# A nanobody against a Hymenobacteraceae acyl carrier protein

The starting design was a 116-residue nanobody, modelled against a largely helical surface of an acyl carrier protein from Hymenobacteraceae. All structures and outcomes here were computed, with each design judged at its predicted interface, and none was measured.

Target sequence: MISSTTSAPKSIAQQVVRIISKRKAIKPARLRAGSSLSRELGFDTLDVVDIILELERSFHITIPDEVPLSTVGDFVNYVSSHTPELEHNRAA

Starting nanobody: QLQLVESGGGLVQAGGSLRLSCTASGSIGPSGWFRQGPGKEREFVAVIAGSDTIRYYVDSVKGRFTISRDNAKNTLYLQMNSLKSEDTAVYYCAAHGIDPPQETYWGKGTRVTVSS

Predicted structure:
């Protein structure tokens, strides 16, 4: 259950879920890390591109087209790994 | 609400070229081309978005197909070069509307047949 309190700072996971929820009109409860974009949420390629654009704008990142994005968790993981500038020296 | 009309399909020899057009009845967001070959599921071909800065292609058409868009005319294009028999399919235009957002609208398709 996602917390109903709004006073605490949102994690990157919460922010990504809220963006997807707003853009796709999907209740946050349906947006779990394991939720399949195509099978469970009915996303087509246009839906994925729309979410990619919004995440790039919101987090000031680039999401290359070769990044595998099959689940909500894939979005969360990518954004979490690439949002701060200090991550330049991590091994791939 | 949003209507999409494809044109430009036809019969073409392998190695030839075709240009598909898709005219929308109103403004469109992310949009693209999909195709369905004989006995196959509909598959992604190409998508364009983000003021035409984001383009995705299925690997089998990279370097041969180019998606483009004229937003003033609400028209989407697919330039298809070096056509192969495997490109034979009904090609569908698809687009997101602007209001309401996130609905995907589909055209009725245009048939492309590539003969050897």

Numbering runs sequentially along each chain and follows no antibody convention. The target offered a hydrophobic strip of Leu46, Val49 and Leu53 among the acidic residues Asp44, Asp47, Asp50, Glu56 and Asp65, with a basic stretch from Lys22 to Lys24 nearby.

The binder's framework residues Phe34 and Phe44 rested on target Thr45, and its Val47 covered target Thr45, Leu46 and Val49. Around CDR2, the second binding loop, binder Ile54 met target Leu53, and binder Tyr56 lay against target Val49 and Asp65. Pro30 in CDR1 sat on target Asp50. In CDR3, His96 lay against target Leu46, Asp47 and Asp50 and hydrogen-bonded to Asp47, Gln102 made a backbone hydrogen bond with target Lys24, and Thr104 hydrogen-bonded to target Asp44.

Every replacement was in the binder. Each variant was built on, and compared with, the best design so far, called the template.

## CDR1, the framework and the start of CDR3

Scored the Gly97Ser variant; predicted verdict: inconsequential. Binder Gly97 had no persistent contact with the target, so adding a small polar side chain removed no direct interaction. The variant could not be placed with confidence, which left the serine's surroundings unknown. The starting design remained the template.

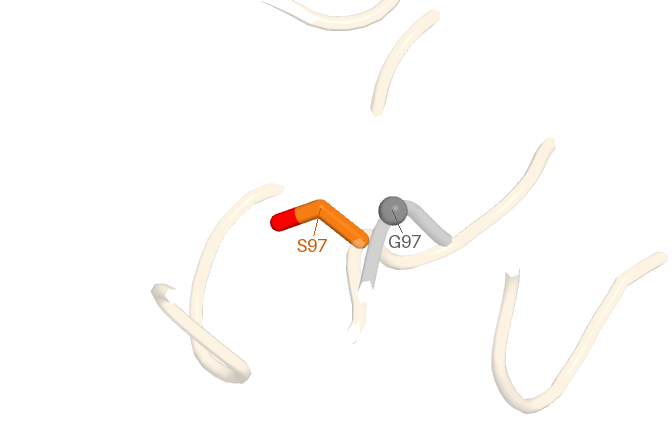
Gly97Ser, with the old residue in gray and the new one in orange; target residues, blue in these close-ups, are too distant to appear here. Dashes in these pictures mark polar contacts in a single prediction; the discussion ignores those that don't recur across predictions.

Note: Ser31Phe with Ala94Phe was expected to weaken the complex with the target. Both small binder residues had only grazed target Leu46, and no reliable pose emerged with phenylalanines in their place. Aromatic rings can pack well against leucine, but these may have lacked room or disturbed the nanobody's own packing. The pair was dropped, with neither replacement singled out as the cause.

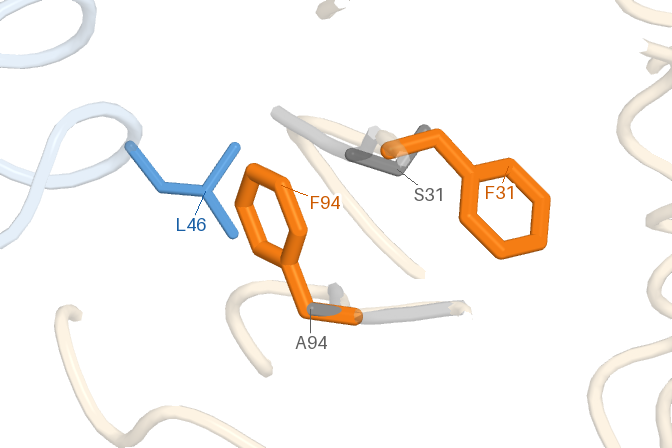
Ser31Phe and Ala94Phe near target Leu46, with the variant laid onto the earlier design's pose.

As for Ser31Ala, the binder was predicted to bind about as well as before. Alanine brushed target Leu46 just as serine had, suggesting that the hydroxyl contributed little to the interface. The template kept Ser31.

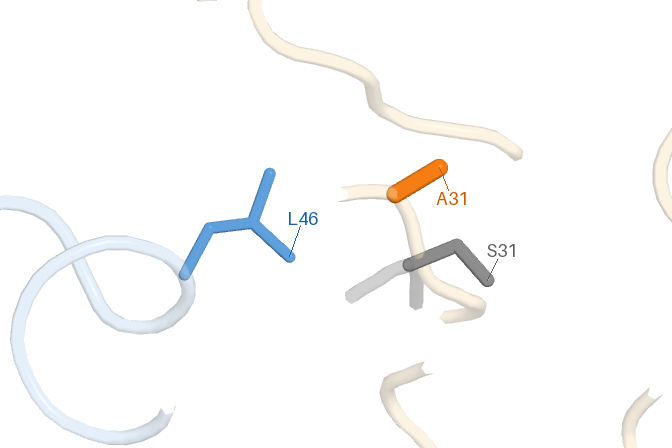
Ser31Ala beside target Leu46.

Scored the variant combining Val47Tyr and His96Asp; predicted verdict: detrimental. Binder Val47 had fitted against target Thr45, Leu46 and Val49, while binder His96 had lain against target Leu46, Asp47 and Asp50. The variant's placement was uncertain. Tyrosine may have been too large for the valine's space, and aspartate may have been repelled by the target's carboxylates. The effects could not be separated, and neither replacement was kept.

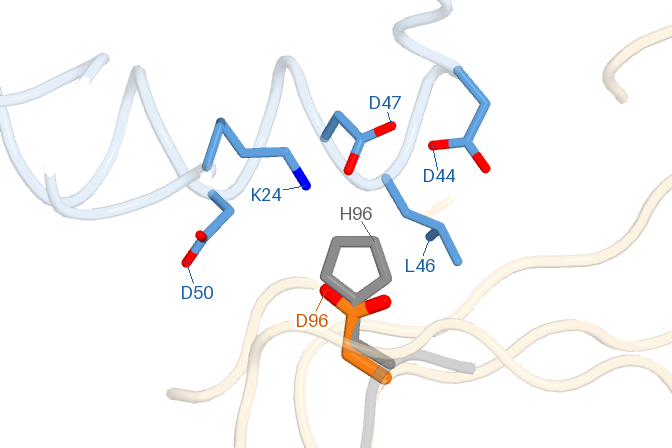
His96Asp among target Lys24, Asp44, Leu46, Asp47 and Asp50, with the variant laid onto the earlier design's pose.

Note: His96Phe was expected to weaken the complex. Phenylalanine preserved a flat ring but lacked the nitrogens that had let histidine hydrogen-bond to target Asp47. No dependable pose was available to show its contacts, but the result suggested that a ring alone was insufficient so close to the target's aspartates. His96 stayed in the template.

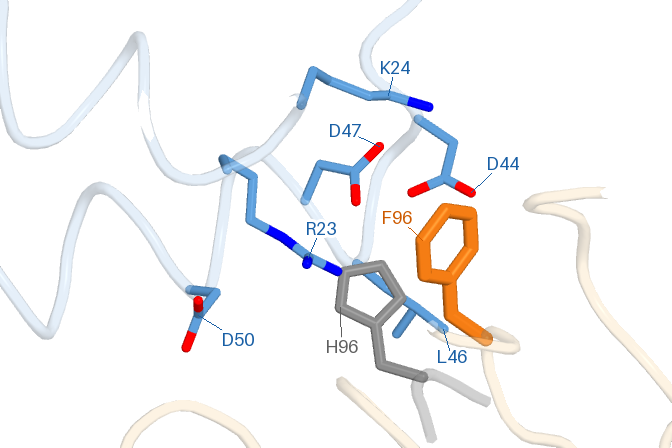
His96Phe with target Arg23, Lys24, Asp44, Leu46, Asp47 and Asp50.

As for Pro30Ser with Gly32Pro, the binder ended up with worse predicted binding. Binder Pro30 had rested on target Asp50, and binder Gly32 had scarcely reached target Leu46. Where the new residues sat was unresolved. Removing one proline and installing another in place of a flexible glycine could have reshaped the end of CDR1, although either change might have been responsible. Both were discarded.

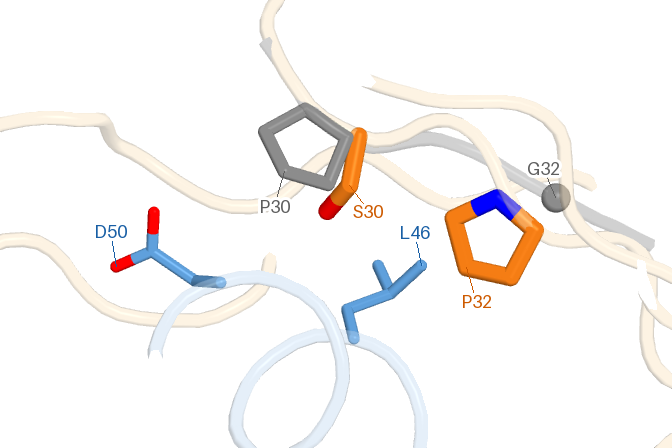
Pro30Ser and Gly32Pro near target Leu46 and Asp50, with the variant laid onto the earlier design's pose.

## Along the target helix, from Asp44 to Glu56

Scored the Thr104Arg variant; predicted verdict: strongly beneficial. Near the end of CDR3, threonine had offered a hydrogen bond to target Asp44. Arginine formed salt bridges with target Asp44 and Asp47 and also lay against target Leu46. Its structure probably suited this mixed surface, since the positively charged tip could engage neighbouring carboxylates while the long side chain covered the leucine. Elsewhere, binder Phe34 shifted from target Thr45 to Asp44, and binder Pro101 came to rest on target Arg23. This variant became the template.

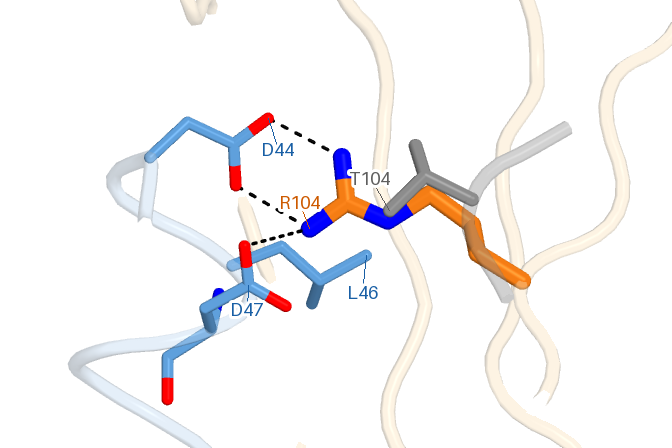
Thr104Arg with target Asp44, Leu46 and Asp47.

Note: Pro30Asn was expected to leave the strength of the complex essentially unchanged. Proline's packing against target Asp50 gave way to a hydrogen bond between asparagine and the same residue. The new bond may have only repaid the loss of packing and backbone rigidity. Pro30 was retained.

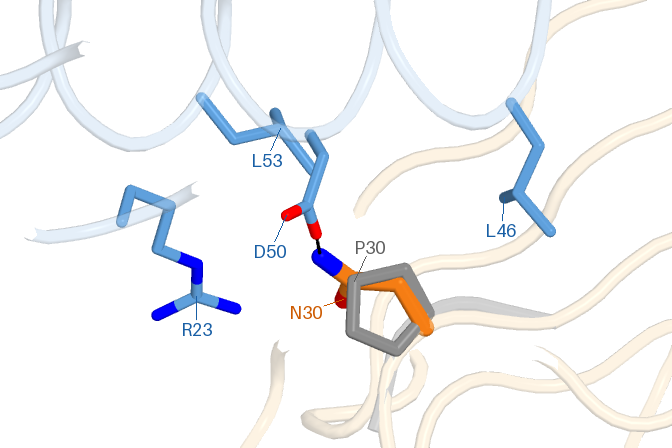
Pro30Asn with target Arg23, Leu46, Asp50 and Leu53.

As for Ile54Arg, the binder was predicted to bind better. In this template, binder Ile54 made only glancing contact with target Leu53. Arginine reached target Glu56 and formed a salt bridge, while nearby binder Tyr56 gained a hydrogen bond to target Asp65. A little-used hydrophobic side chain had apparently been exchanged for one with the length and charge to use the acidic edge of the site. Arg54 joined Arg104 in the template.

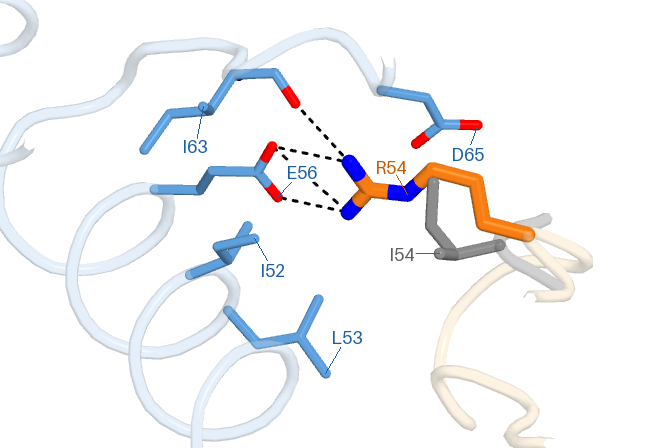
Ile54Arg with target Ile52, Leu53, Glu56, Ile63 and Asp65, with the old binder laid onto the new pose.

Scored the Arg54Val variant; predicted verdict: detrimental. The salt bridge to target Glu56 disappeared, and the short valine merely skimmed target Asp65. Binder Tyr56 also lost its hydrogen bond to that aspartate. Both branched hydrophobic residues had now fared worse than arginine here, supporting the inference that reach and positive charge mattered. Arg54 stayed.

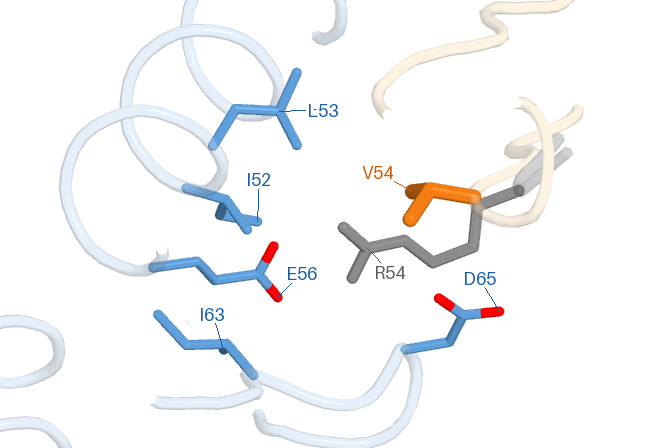
Arg54Val with target Ile52, Leu53, Glu56, Ile63 and Asp65.

Note: Pro30Lys with Ser51Lys was expected to weaken the complex severely. Binder Pro30 had lain against target Asp50, whereas Ser51 in CDR2 had no lasting target contact. The variant had no trustworthy pose, so its contacts could not explain the loss or assign it to one lysine. Losing proline alone seemed an unlikely cause, because asparagine had been tolerated there. Extra positive charge was evidently no guarantee of improvement, even against an acidic surface. The template was unchanged.

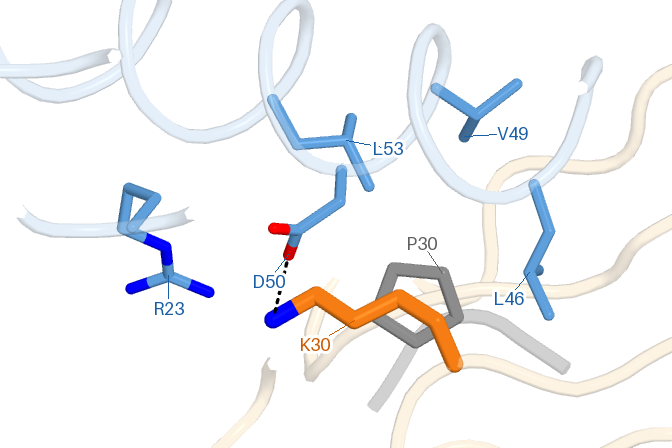
Pro30Lys with target Arg23, Leu46, Val49, Asp50 and Leu53.

## CDR3 between the target's basic and acidic patches

As for His96Lys with Gln102Ser, the binder ended up with better predicted binding. In this template, binder His96 still lay against target Leu46, Asp47 and Asp50, although its hydrogen bond now went to Asp50. Lysine kept the packing on Leu46 and Asp50, formed a salt bridge with Asp50, and hydrogen-bonded to the backbone of target Arg23.

Binder Gln102 had rested on target Arg23, but the smaller serine only brushed target Lys22, Arg23 and Ala25, and binder Pro101 also eased away from Arg23. The lysine's charge pairing was a plausible source of the gain, but neither replacement was tried alone, so the credit belonged to the pair. Both entered the template.

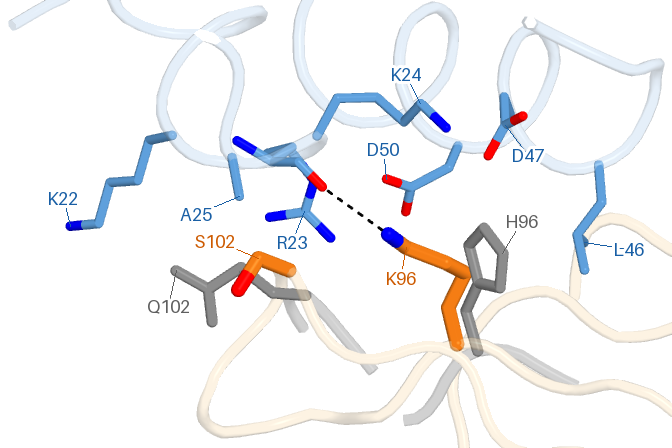
His96Lys and Gln102Ser with target Lys22 through Ala25, Leu46, Asp47 and Asp50.

Scored the Pro101Gly variant; predicted verdict: inconsequential. Proline had lightly touched target Arg23, and glycine made similarly faint contact with target Lys22 and Arg23. Binder Asp99 gained a backbone hydrogen bond with target Arg23, and binder Pro30 settled against target Leu46. Meanwhile, binder Lys96 lost its packing on that leucine and came close to the like charge of target Arg23. These gains and losses may have cancelled, and Pro101 was kept.

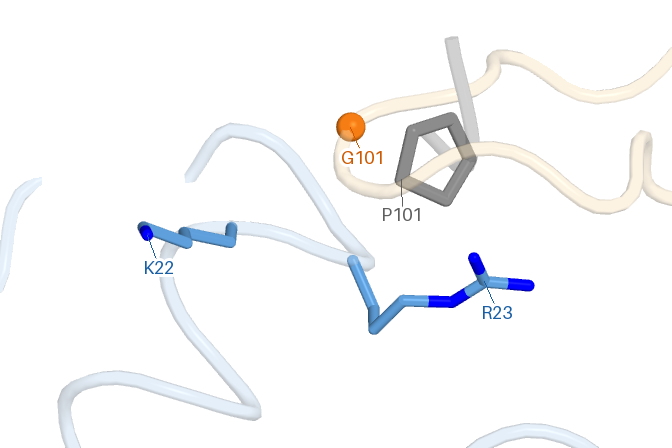
Pro101Gly beside target Lys22 and Arg23.

Note: Ile98Arg was expected to leave the complex about as stable as before. Neither side chain held a consistent contact with the target, so this arginine had no acidic partner across the interface. Binder Tyr56 picked up packing on target Thr45, and binder Pro101 on target Lys22, without a clear benefit. The replacement was not carried forward.

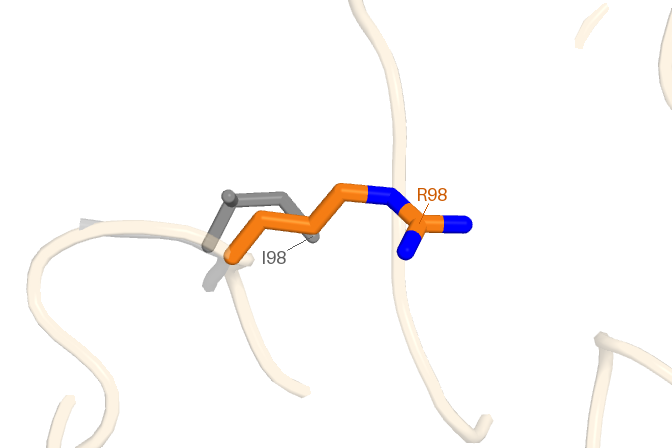
Ile98Arg, with no target residue near enough to be drawn.

As for Gly97Asn, the binder was predicted to bind worse. Neither residue engaged the target steadily, and the only contact gained was between binder Pro101 and target Arg23, so the contacts did not explain the decline. Asparagine may have suited the loop's shape less well. Serine had been tolerated here in the starting design, however, so a strict need for glycine could not be inferred. The template kept Gly97.

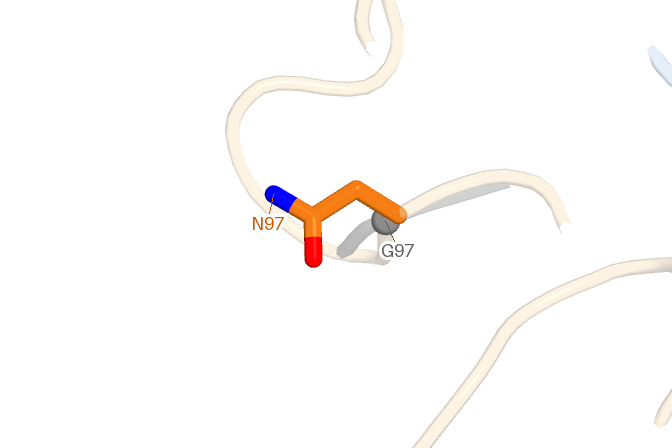
Gly97Asn, with no target residue within drawing distance.

Scored the Arg104Thr variant; predicted verdict: detrimental. Restoring the original threonine removed the salt bridges to target Asp44 and Asp47 and left only marginal contact with them and with target Leu46. Binder Tyr56 lost its hydrogen bond to target Asp65, and binder Lys96 lost its bond to the backbone of target Arg23.

There were compensations. Binder Lys96 formed a salt bridge with target Asp47, binder Ser102 made a backbone-to-backbone hydrogen bond with target Arg23, binder Pro30 met target Val49, and binder Asp52 no longer sat close to the like charge of target Glu56. Together these apparently fell short of what the arginine had supplied, and Arg104 was retained.

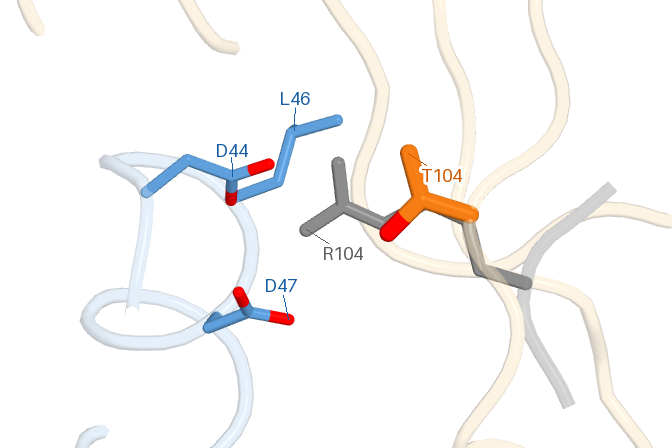
Arg104Thr with target Asp44, Leu46 and Asp47.

## The whole interface

The best design carried Ile54Arg, His96Lys, Gln102Ser and Thr104Arg. It was predicted to bind far better than the starting nanobody, and its interface was modelled with confidence.

Final nanobody: QLQLVESGGGLVQAGGSLRLSCTASGSIGPSGWFRQGPGKEREFVAVIAGSDTRRYYVDSVKGRFTISRDNAKNTLYLQMNSLKSEDTAVYYCAAKGIDPPSERYWGKGTRVTVSS

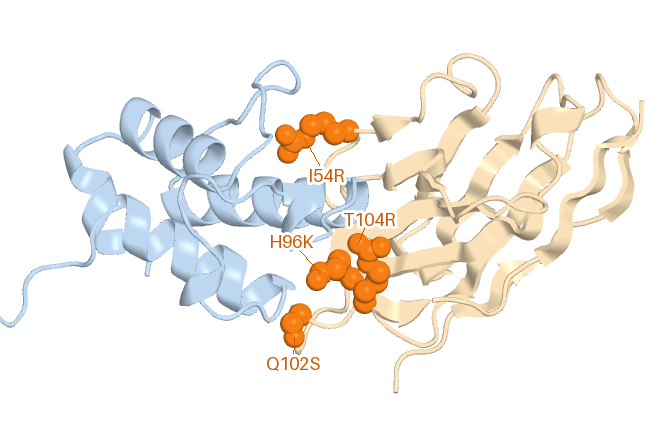
The final complex, with the target in pale blue, the binder in pale orange and the side chains that differ from the start as orange spheres.

For this target, the predictions favored a hydrophobic centre bordered by long, positively charged side chains, each with a specific acidic partner. At the centre, binder Phe34, Phe44, Val47, Ala49 and Tyr56 covered target Thr45, Leu46, Val49 and Leu53, with the tyrosine also hydrogen-bonding to target Asp65, although most of these positions were never varied. Around them, binder Arg104 paired with target Asp44 and Asp47, binder Arg54 with target Glu56, and binder Lys96 with target Asp50. The arginines had the firmest support, since each helped when introduced alone and was missed when removed. Lys96 was favored in combination with Ser102.

The predictions disfavored shorter, uncharged side chains at binder positions 54 and 104, phenylalanine at 96 and asparagine at 97. They also disfavored the paired changes that put aromatic bulk at 31 and 94, tyrosine at 47 with an acid at 96, serine at 30 with proline at 32, and above all lysines at 30 and 51. Positive charge brought no clear gain at binder position 98, out of contact with the target, and was favored where the side chain could reach a target carboxylate while the central packing held.